Side-chain edits in a minibinder against a Maribacter protein

The target was the Maribacter protein required for attachment to host cells, or possibly one domain of it, with the sequence: MKKVGIWMDSKHAHIIRLAQEEETLETINSDIEFFNRTGTGGTRVKSGVTQDVTHERKYLEKEKAQFKNYFNSIAEAVVDCDELMIFGPADINEKFKKELSEHRKSLFGKLKAVEKADSMTENQTKAYVRNYFRHK

The starting design was a minibinder of 72 residues: HHHQPTEEELTENLSPDLEWDYFVIRMPVENNAEKYGLSEAQKKQMRIGMMTMLKREHAKEEAASGGAAAAQ

Computed backbone of the complex, before any changes:
């Protein structure tokens, strides 16, 4: 029986696999490049042209694609699990859950819990996953 | 003078496209605040500015692409 816990945020996903008597940890890095933005329209930053709105949309679409690729990499890494739980910051957890529910229904059906958790050490992450599945 | 909208007012009832866009653009601010030396107030102001910009750009796109096909 393959039991998997994922701690994830926008930068890293730490995948803890419990199988038989073995415990492994794998880390997937998002490699998302976040572009510097002012957050205010009409401010000239680098281009010196008045219609920078196309530039902002280009960055936004690239970042969206990178998040979709990141989520897909995580889903592929755990596609063979029997039971799944997710923990970490609430915003990204709920977004990943929604992506699973919409595009990965089989994997979504194996999802047992999504729990809010702050960042923690590697050992704390492993213990969190062990304790979750032990108390089931 | 209009009061500046709160972040809650700006994020209320977002369309699916705007909700995804907002999720994406705020992540660098929240995940790199220590690297950029941002206070909580600065982070909030940046998020408000980003959402205001996104709503303005969506409004311009609606006006340009559809000519307000719904006859506003």
């Amino acid at each position: 029986m393959k039991k998997v816990g994922i701690w994830m945020d926008s930068k890293h996903a730490h995948i803890i696999r419990l199988a038989q008597e073995e415990e492994t940890l794998e880390t997937i890095n998002s490699d998302i490049e976040f572009f510097n933005r002012t957050g205010t329209g009409g401010t000239r930053v680098k281009s010196g042209v008045t219609q920078d709105v196309t530039h902002e949309r280009k960055y936004l679409e690239k970042e969206k694609a990178q998040f979709k690729n990141y989520f897909n990499s995580i889903a592929e890494a755990v596609v063979d699990c029997d039971e799944l739980m997710i923990f970490g910051p609430a915003d990204i957890n709920e977004k990943f859950k929604k992506e699973l529910s919409e595009h990965r229904k089989s994997l979504f059906g194996k999802l047992k819990a999504v729990e809010k958790a702050d960042s923690m050490t590697e050992n704390q992450t492993k213990a969190y996953v062990r304790n979750y599945f032990r108390h089931k | 003078h209009h009061h500046q909208p709160t972040e809650e007012e700006l994020t209320e009832n977002l369309s699916p496209d705007l909700e995804w866009d907002y999720f994406v653009i705020r992540m660098p601010v929240e995940n790199n605040a220590e690297k950029y030396g941002l206070s909580e107030a600065q982070k909030k102001q940046m998020r408000i500015g980003m959402m205001t910009m996104l709503k303005r750009e969506h409004a311009k796109e609606e006006a340009a692409s559809g000519g307000a096909a719904a006859a506003q």

The site on the target combined helices and loops. The helices offered nonpolar side chains, including Val53, Leu60, Phe67, Phe71 and Ile92, among charged ones such as Arg57, Glu63, Lys64, Asp91 and Lys98. The loops contributed Ser10 and a stretch containing Phe34, Phe35, Asn36 and Arg37. All structures, and all judgments of whether an edit strengthened, weakened or maintained binding, came from computation rather than measurement.

Each trial was compared with the best design so far, called the working design. The first changed binder glutamate 19 to phenylalanine, and predicted binding was weaker. An aromatic ring replaced a negative charge in the second helix. Neither design could be placed reliably on the target, so no particular contact explained the loss.

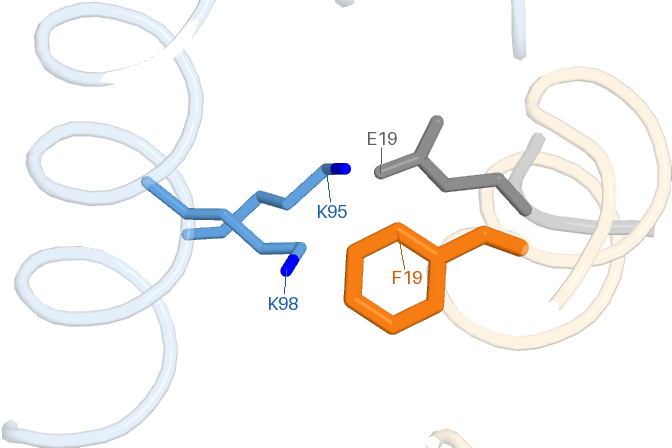
Glutamate 19 to phenylalanine near target Lys95 and Lys98, with the old binder laid onto the new pose, the old side chain gray, the new orange and target residues blue. These views use one predicted model apiece and draw its polar contacts as dashes; the text follows the consensus of the predictions, so the two can differ.

The second trial combined tryptophan 20 to lysine with arginine 56 to asparagine, which also weakened predicted binding. The binder's second helix lost a large ring and its third a positive charge. The pose remained uncertain, and the two effects could not be separated.

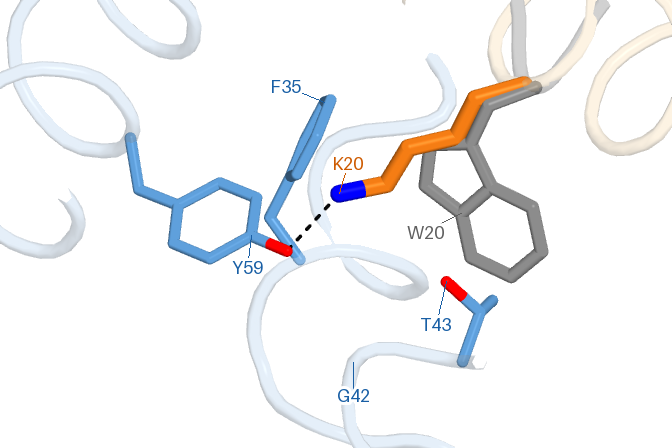
Tryptophan 20 to lysine, with the old binder overlaid on the new pose, beside target Phe35, Thr43 and Tyr59.

Phenylalanine 23 to valine, together with isoleucine 25 to arginine, gave weaker predicted binding. Both edits reduced the nonpolar surface of the binder's second helix, a possible cause, although there was no dependable pose against which to check it.

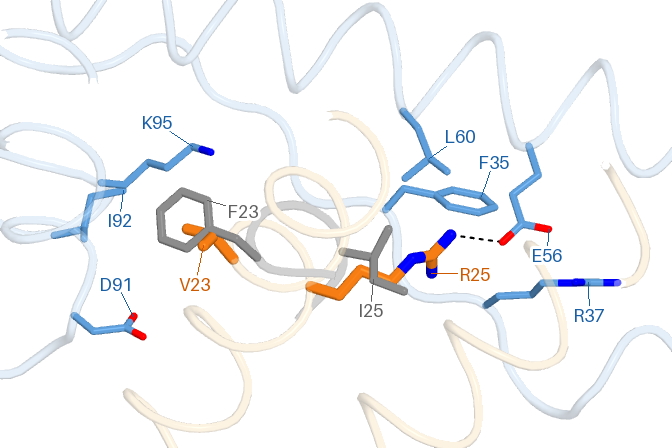
Phenylalanine 23 to valine and isoleucine 25 to arginine, with target Phe35, Glu56, Leu60 and Ile92.

With valine 24 to glutamate, predicted binding again became weaker. A carboxylate is costly to bury where a small nonpolar group might fit, but the binder's placement was too uncertain to show whether that happened.

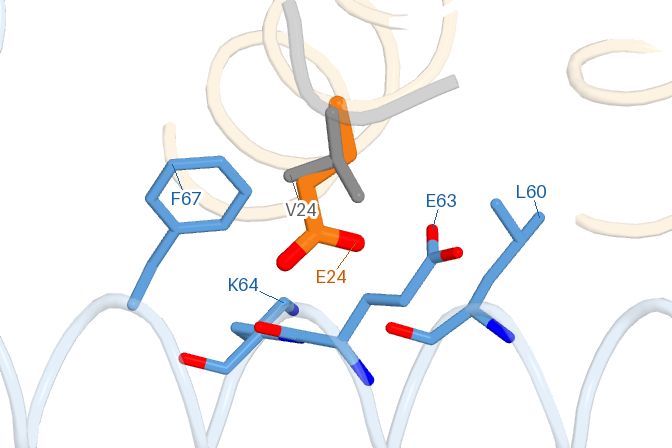
Valine 24 to glutamate among target Leu60, Glu63, Lys64 and Phe67.

Tryptophan 20 to lysine was then tried alone and weakened predicted binding. This edit was therefore unfavorable even with binder Arg56 intact. No reliable contacts were available, but a flexible, charged chain appeared to be a poor substitute for the broad indole ring.

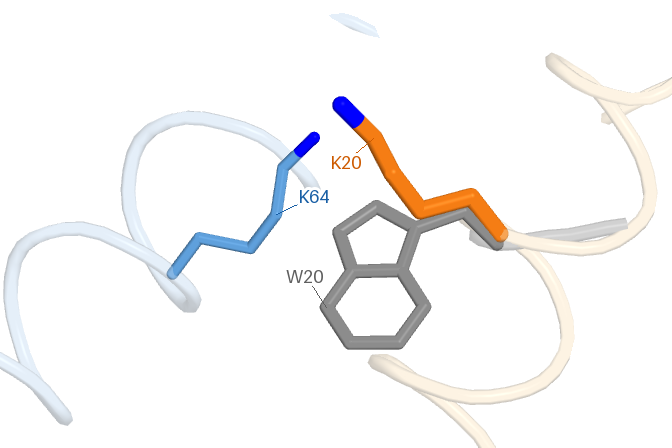
Tryptophan 20 to lysine near target Lys64, with the old binder superimposed on the new pose.

Pairing tryptophan 20 to glutamate with methionine 27 to phenylalanine left predicted binding weaker. The second helix lost one aromatic ring and gained another two turns along, still without a settled pose. The separate effect of binder Phe27 remained unknown.

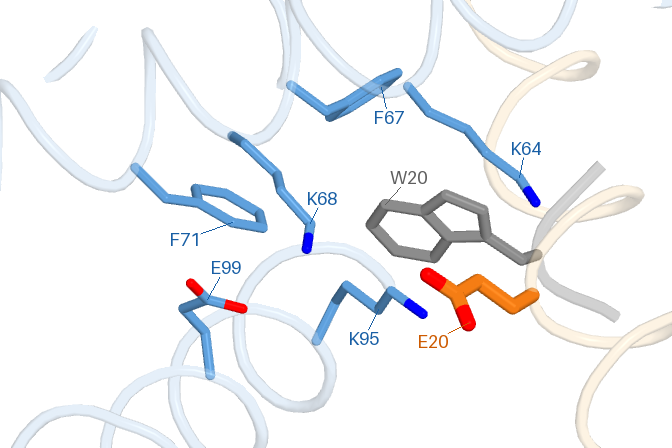
Tryptophan 20 to glutamate, with target Lys64, Phe67, Phe71, Lys95 and Glu99.

Tryptophan 20 to glutamine likewise produced weaker predicted binding, with the pose unresolved. Since a neutral replacement had fared poorly too, loss of the ring seemed a likelier explanation than the introduction of charge.

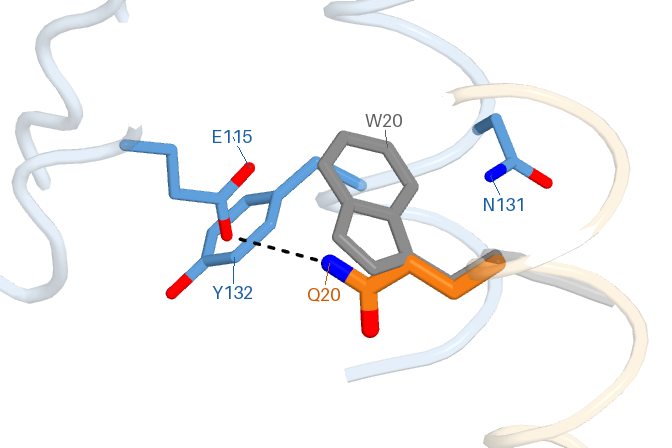
Tryptophan 20 to glutamine, with the old binder overlaid on the new pose, near target Glu115, Asn131 and Tyr132.

The eighth trial changed glycine 49 to glutamate, and predicted binding was stronger. The binder now had a credible pose, yet its Glu49 made no consistent contact with the target, so direct contacts did not explain the gain. Glutamate favors a helix more than glycine does and may have steadied the third helix. The edit entered the working design.

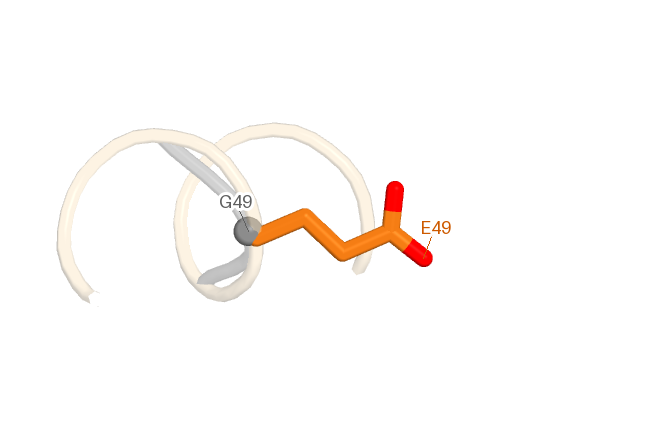
Glycine 49 to glutamate, with the old binder laid onto the new pose and no target residue near enough to draw.

Phenylalanine 23 to glutamine and methionine 53 to histidine together made predicted binding far weaker. Binder Phe23 had rested against target Phe67, Phe71, Ile92 and Lys95, and binder Met53 against target Val53. With more polar residues at both positions, the pose became uncertain again. Lost nonpolar packing was the probable cause, though neither edit was isolated.

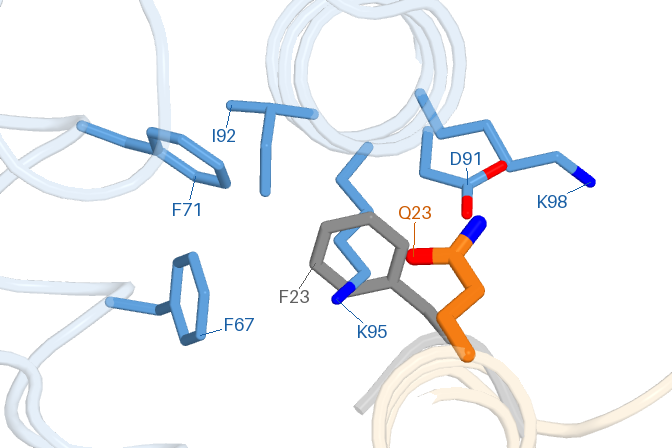
Phenylalanine 23 to glutamine, with target Phe67, Phe71, Ile92 and Lys95.

Methionine 27 to tryptophan and proline 28 to threonine together made predicted binding far stronger. Binder Trp27 kept methionine's contacts with target Phe34, Phe67 and Ile92, reached Ser10, and formed a hydrogen bond to Asp91, as suits a large ring bearing an NH group. Binder Pro28 had touched target Phe34, whereas Thr28 lay against target Phe35 and hydrogen-bonded to Glu63. Removing proline may also have relieved strain in the second helix.

Nearby, binder Ile25 took over contact with target Leu60 from binder Asp21 and Val24, and Asp21 lost its salt bridge to target Arg57. Binder Asn31 met target Phe34, while binder Asn32 bonded to the backbone of target Phe35. Both edits were carried forward, their individual shares unknown.

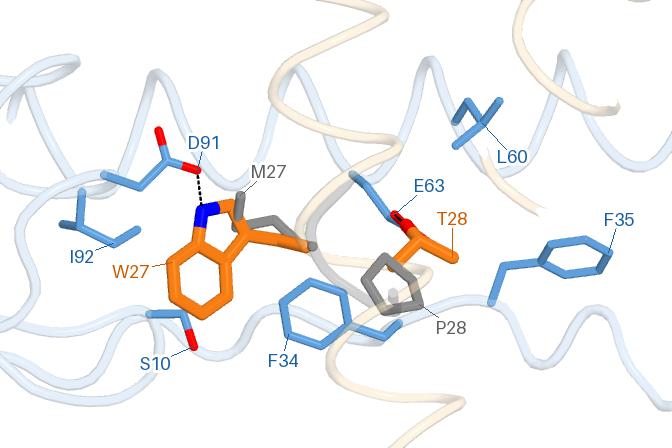
Methionine 27 to tryptophan and proline 28 to threonine, with target Ser10, Phe34, Phe35, Glu63, Asp91 and Ile92.

Lysine 35 to arginine left predicted binding about the same. The binder's lysine had hydrogen-bonded to target Asn36, and arginine simply leaned against that residue. Either long, positive side chain seemed acceptable, and the working design kept lysine.

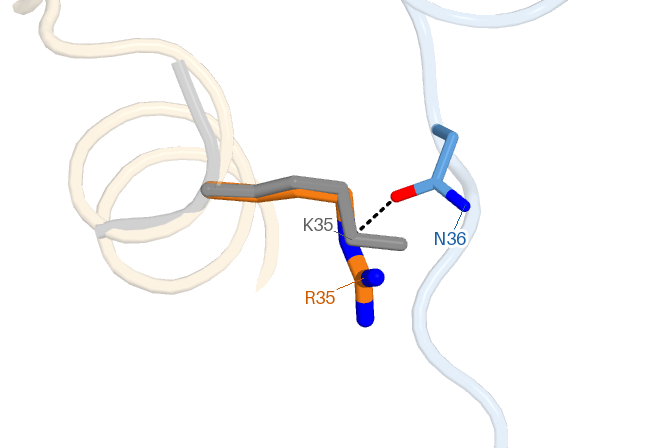
Lysine 35 to arginine beside target Asn36.

After the edit of asparagine 31 to histidine, predicted binding was stronger. Binder His31 retained the contact with target Phe34 and added a hydrogen bond to target Asn36, while binder Lys35 lost its own bond to that residue. Binder Met50 also came against target Phe35. A ring able both to pack and to hydrogen-bond plausibly suited this partly aromatic, partly polar loop. His31 joined the working design.

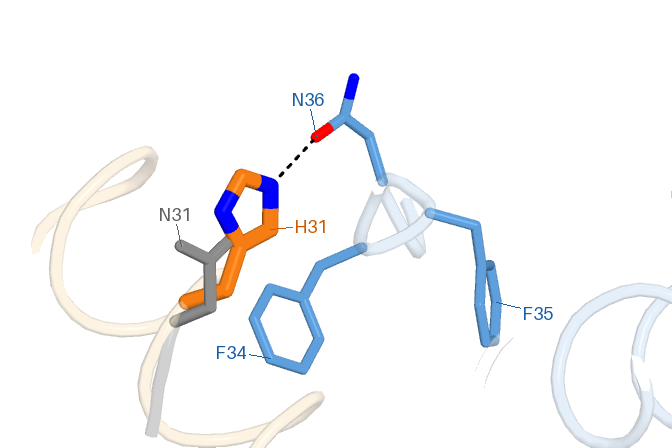
Asparagine 31 to histidine, with target Phe34, Phe35 and Asn36.

Histidine 31 to lysine, combined with glutamine 42 to histidine, weakened predicted binding. Binder Lys31 still touched target Phe34 but lacked the bond to Asn36, and position 42 had no persistent contact in either form. Binder Arg26 lost its salt bridge to target Asp91, and binder Phe23 its contacts with target Phe71 and Asp91, although binder Val24 and Trp27 gained contacts. The result fitted a useful role for histidine's hydrogen bond without isolating it.

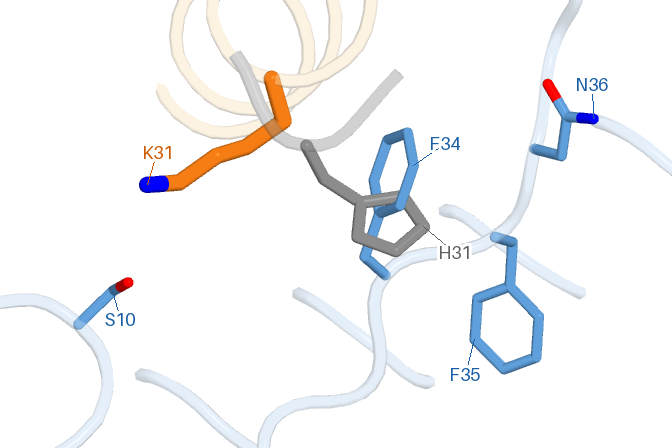
Histidine 31 to lysine, with target Ser10, Phe34, Phe35 and Asn36.

Changing asparagine 32 to aspartate and glutamine 45 to glutamate gave weaker predicted binding. Binder Asn32 had bonded to the backbone of target Phe35 and Arg37; aspartate kept the Arg37 bond but exchanged Phe35 for Thr38. Position 45 made no lasting contact either way. Binder Glu49 lost a salt bridge it had by then formed with target Arg37, and binder Thr28 shifted from target Phe35 to Arg37. Binder Met50 also left Phe35. Lacking asparagine's side-chain donor, aspartate may have fitted the loop less well, though the added charge at position 45 could also have contributed.

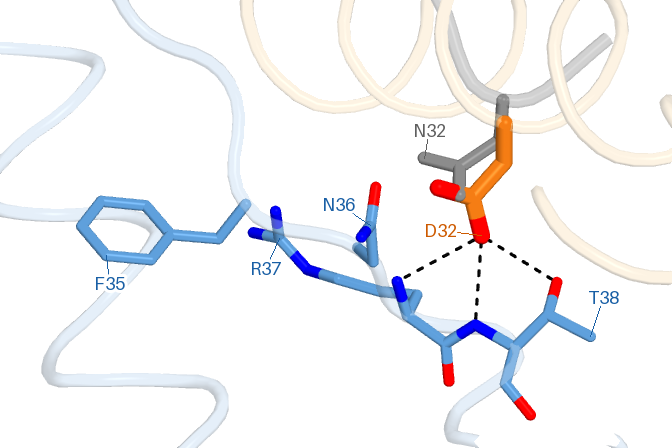
Asparagine 32 to aspartate, with target Phe35, Asn36, Arg37 and Thr38.

With leucine 54 to valine, predicted binding was essentially unchanged. In the binder's third helix, Leu54 had lain against target Arg57 and Leu60, whereas the shorter valine only grazed Leu60. A new contact between binder Met53 and target Arg57 may have compensated. Leucine was retained.

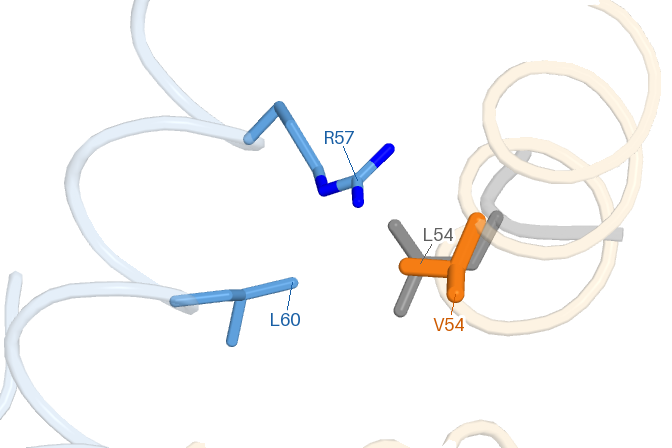
Leucine 54 to valine near target Arg57 and Leu60.

Threonine 28 to arginine, with tyrosine 36 to glutamate, made predicted binding weaker. Binder Arg28 touched target Phe34 and Phe35 and formed salt bridges with Glu56 and Glu63. However, binder Glu36 only brushed target Asn36, where tyrosine had packed, and Thr38. Binder His31 and Asn32 lost hydrogen bonds to target Asn36 and Arg37, respectively. The looser hold on this loop apparently outweighed the gains, but either edit could have been responsible.

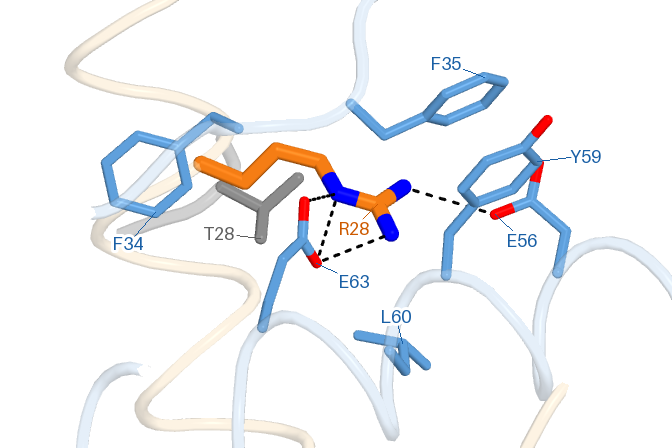
Threonine 28 to arginine, with target Phe34, Phe35, Glu56 and Glu63.

The best design overall carried glycine 49 to glutamate, methionine 27 to tryptophan, proline 28 to threonine and asparagine 31 to histidine. Its interface was modelled with confidence, and its predicted binding was far stronger than that of the starting design.

Its sequence was: HHHQPTEEELTENLSPDLEWDYFVIRWTVEHNAEKYGLSEAQKKQMRIEMMTMLKREHAKEEAASGGAAAAQ

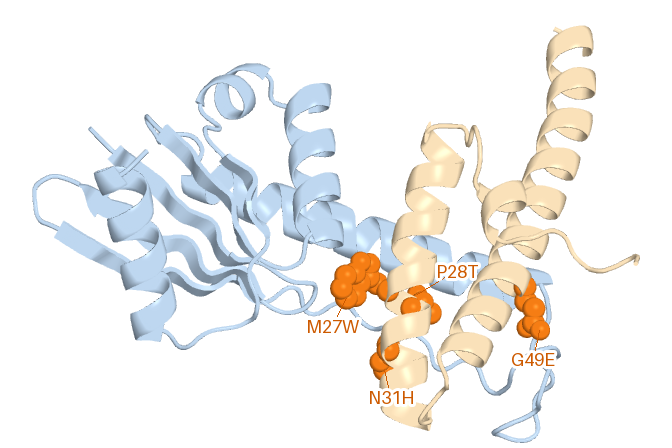
The whole final complex, with the target pale blue, the binder pale orange and side chains differing from the start as orange spheres.

The predictions favored a second helix presenting large aromatic residues, Trp20, Phe23 and Trp27, to the surface around target Phe67, with the tryptophans also hydrogen-bonding to target Glu99 and Asp91, respectively. Nonpolar Val24 and Ile25 sat alongside them. Complementary charges bordered this core, pairing binder Glu19, Asp21 and Arg26 with target Lys98, Lys64 and Asp91. Toward the target loop from Phe34 to Arg37, the favored binder residues were the compact hydrogen-bonding Thr28, His31 and Asn32, of which only His31 was tested alone. The third helix supplied nonpolar packing through Met50, Met53 and Leu54, and a helix-compatible Glu49 opposite target Arg37.

Arginine at binder position 35 and valine at 54 were tolerated. The predictions disfavored polar replacements for Trp20, phenylalanine at 19, glutamate at 24 and glycine at 49. On the less direct evidence of paired edits, they also favored keeping Phe23 and Met53, avoiding proline at 28, and keeping charged side chains out of positions 25, 28, 31 and 32.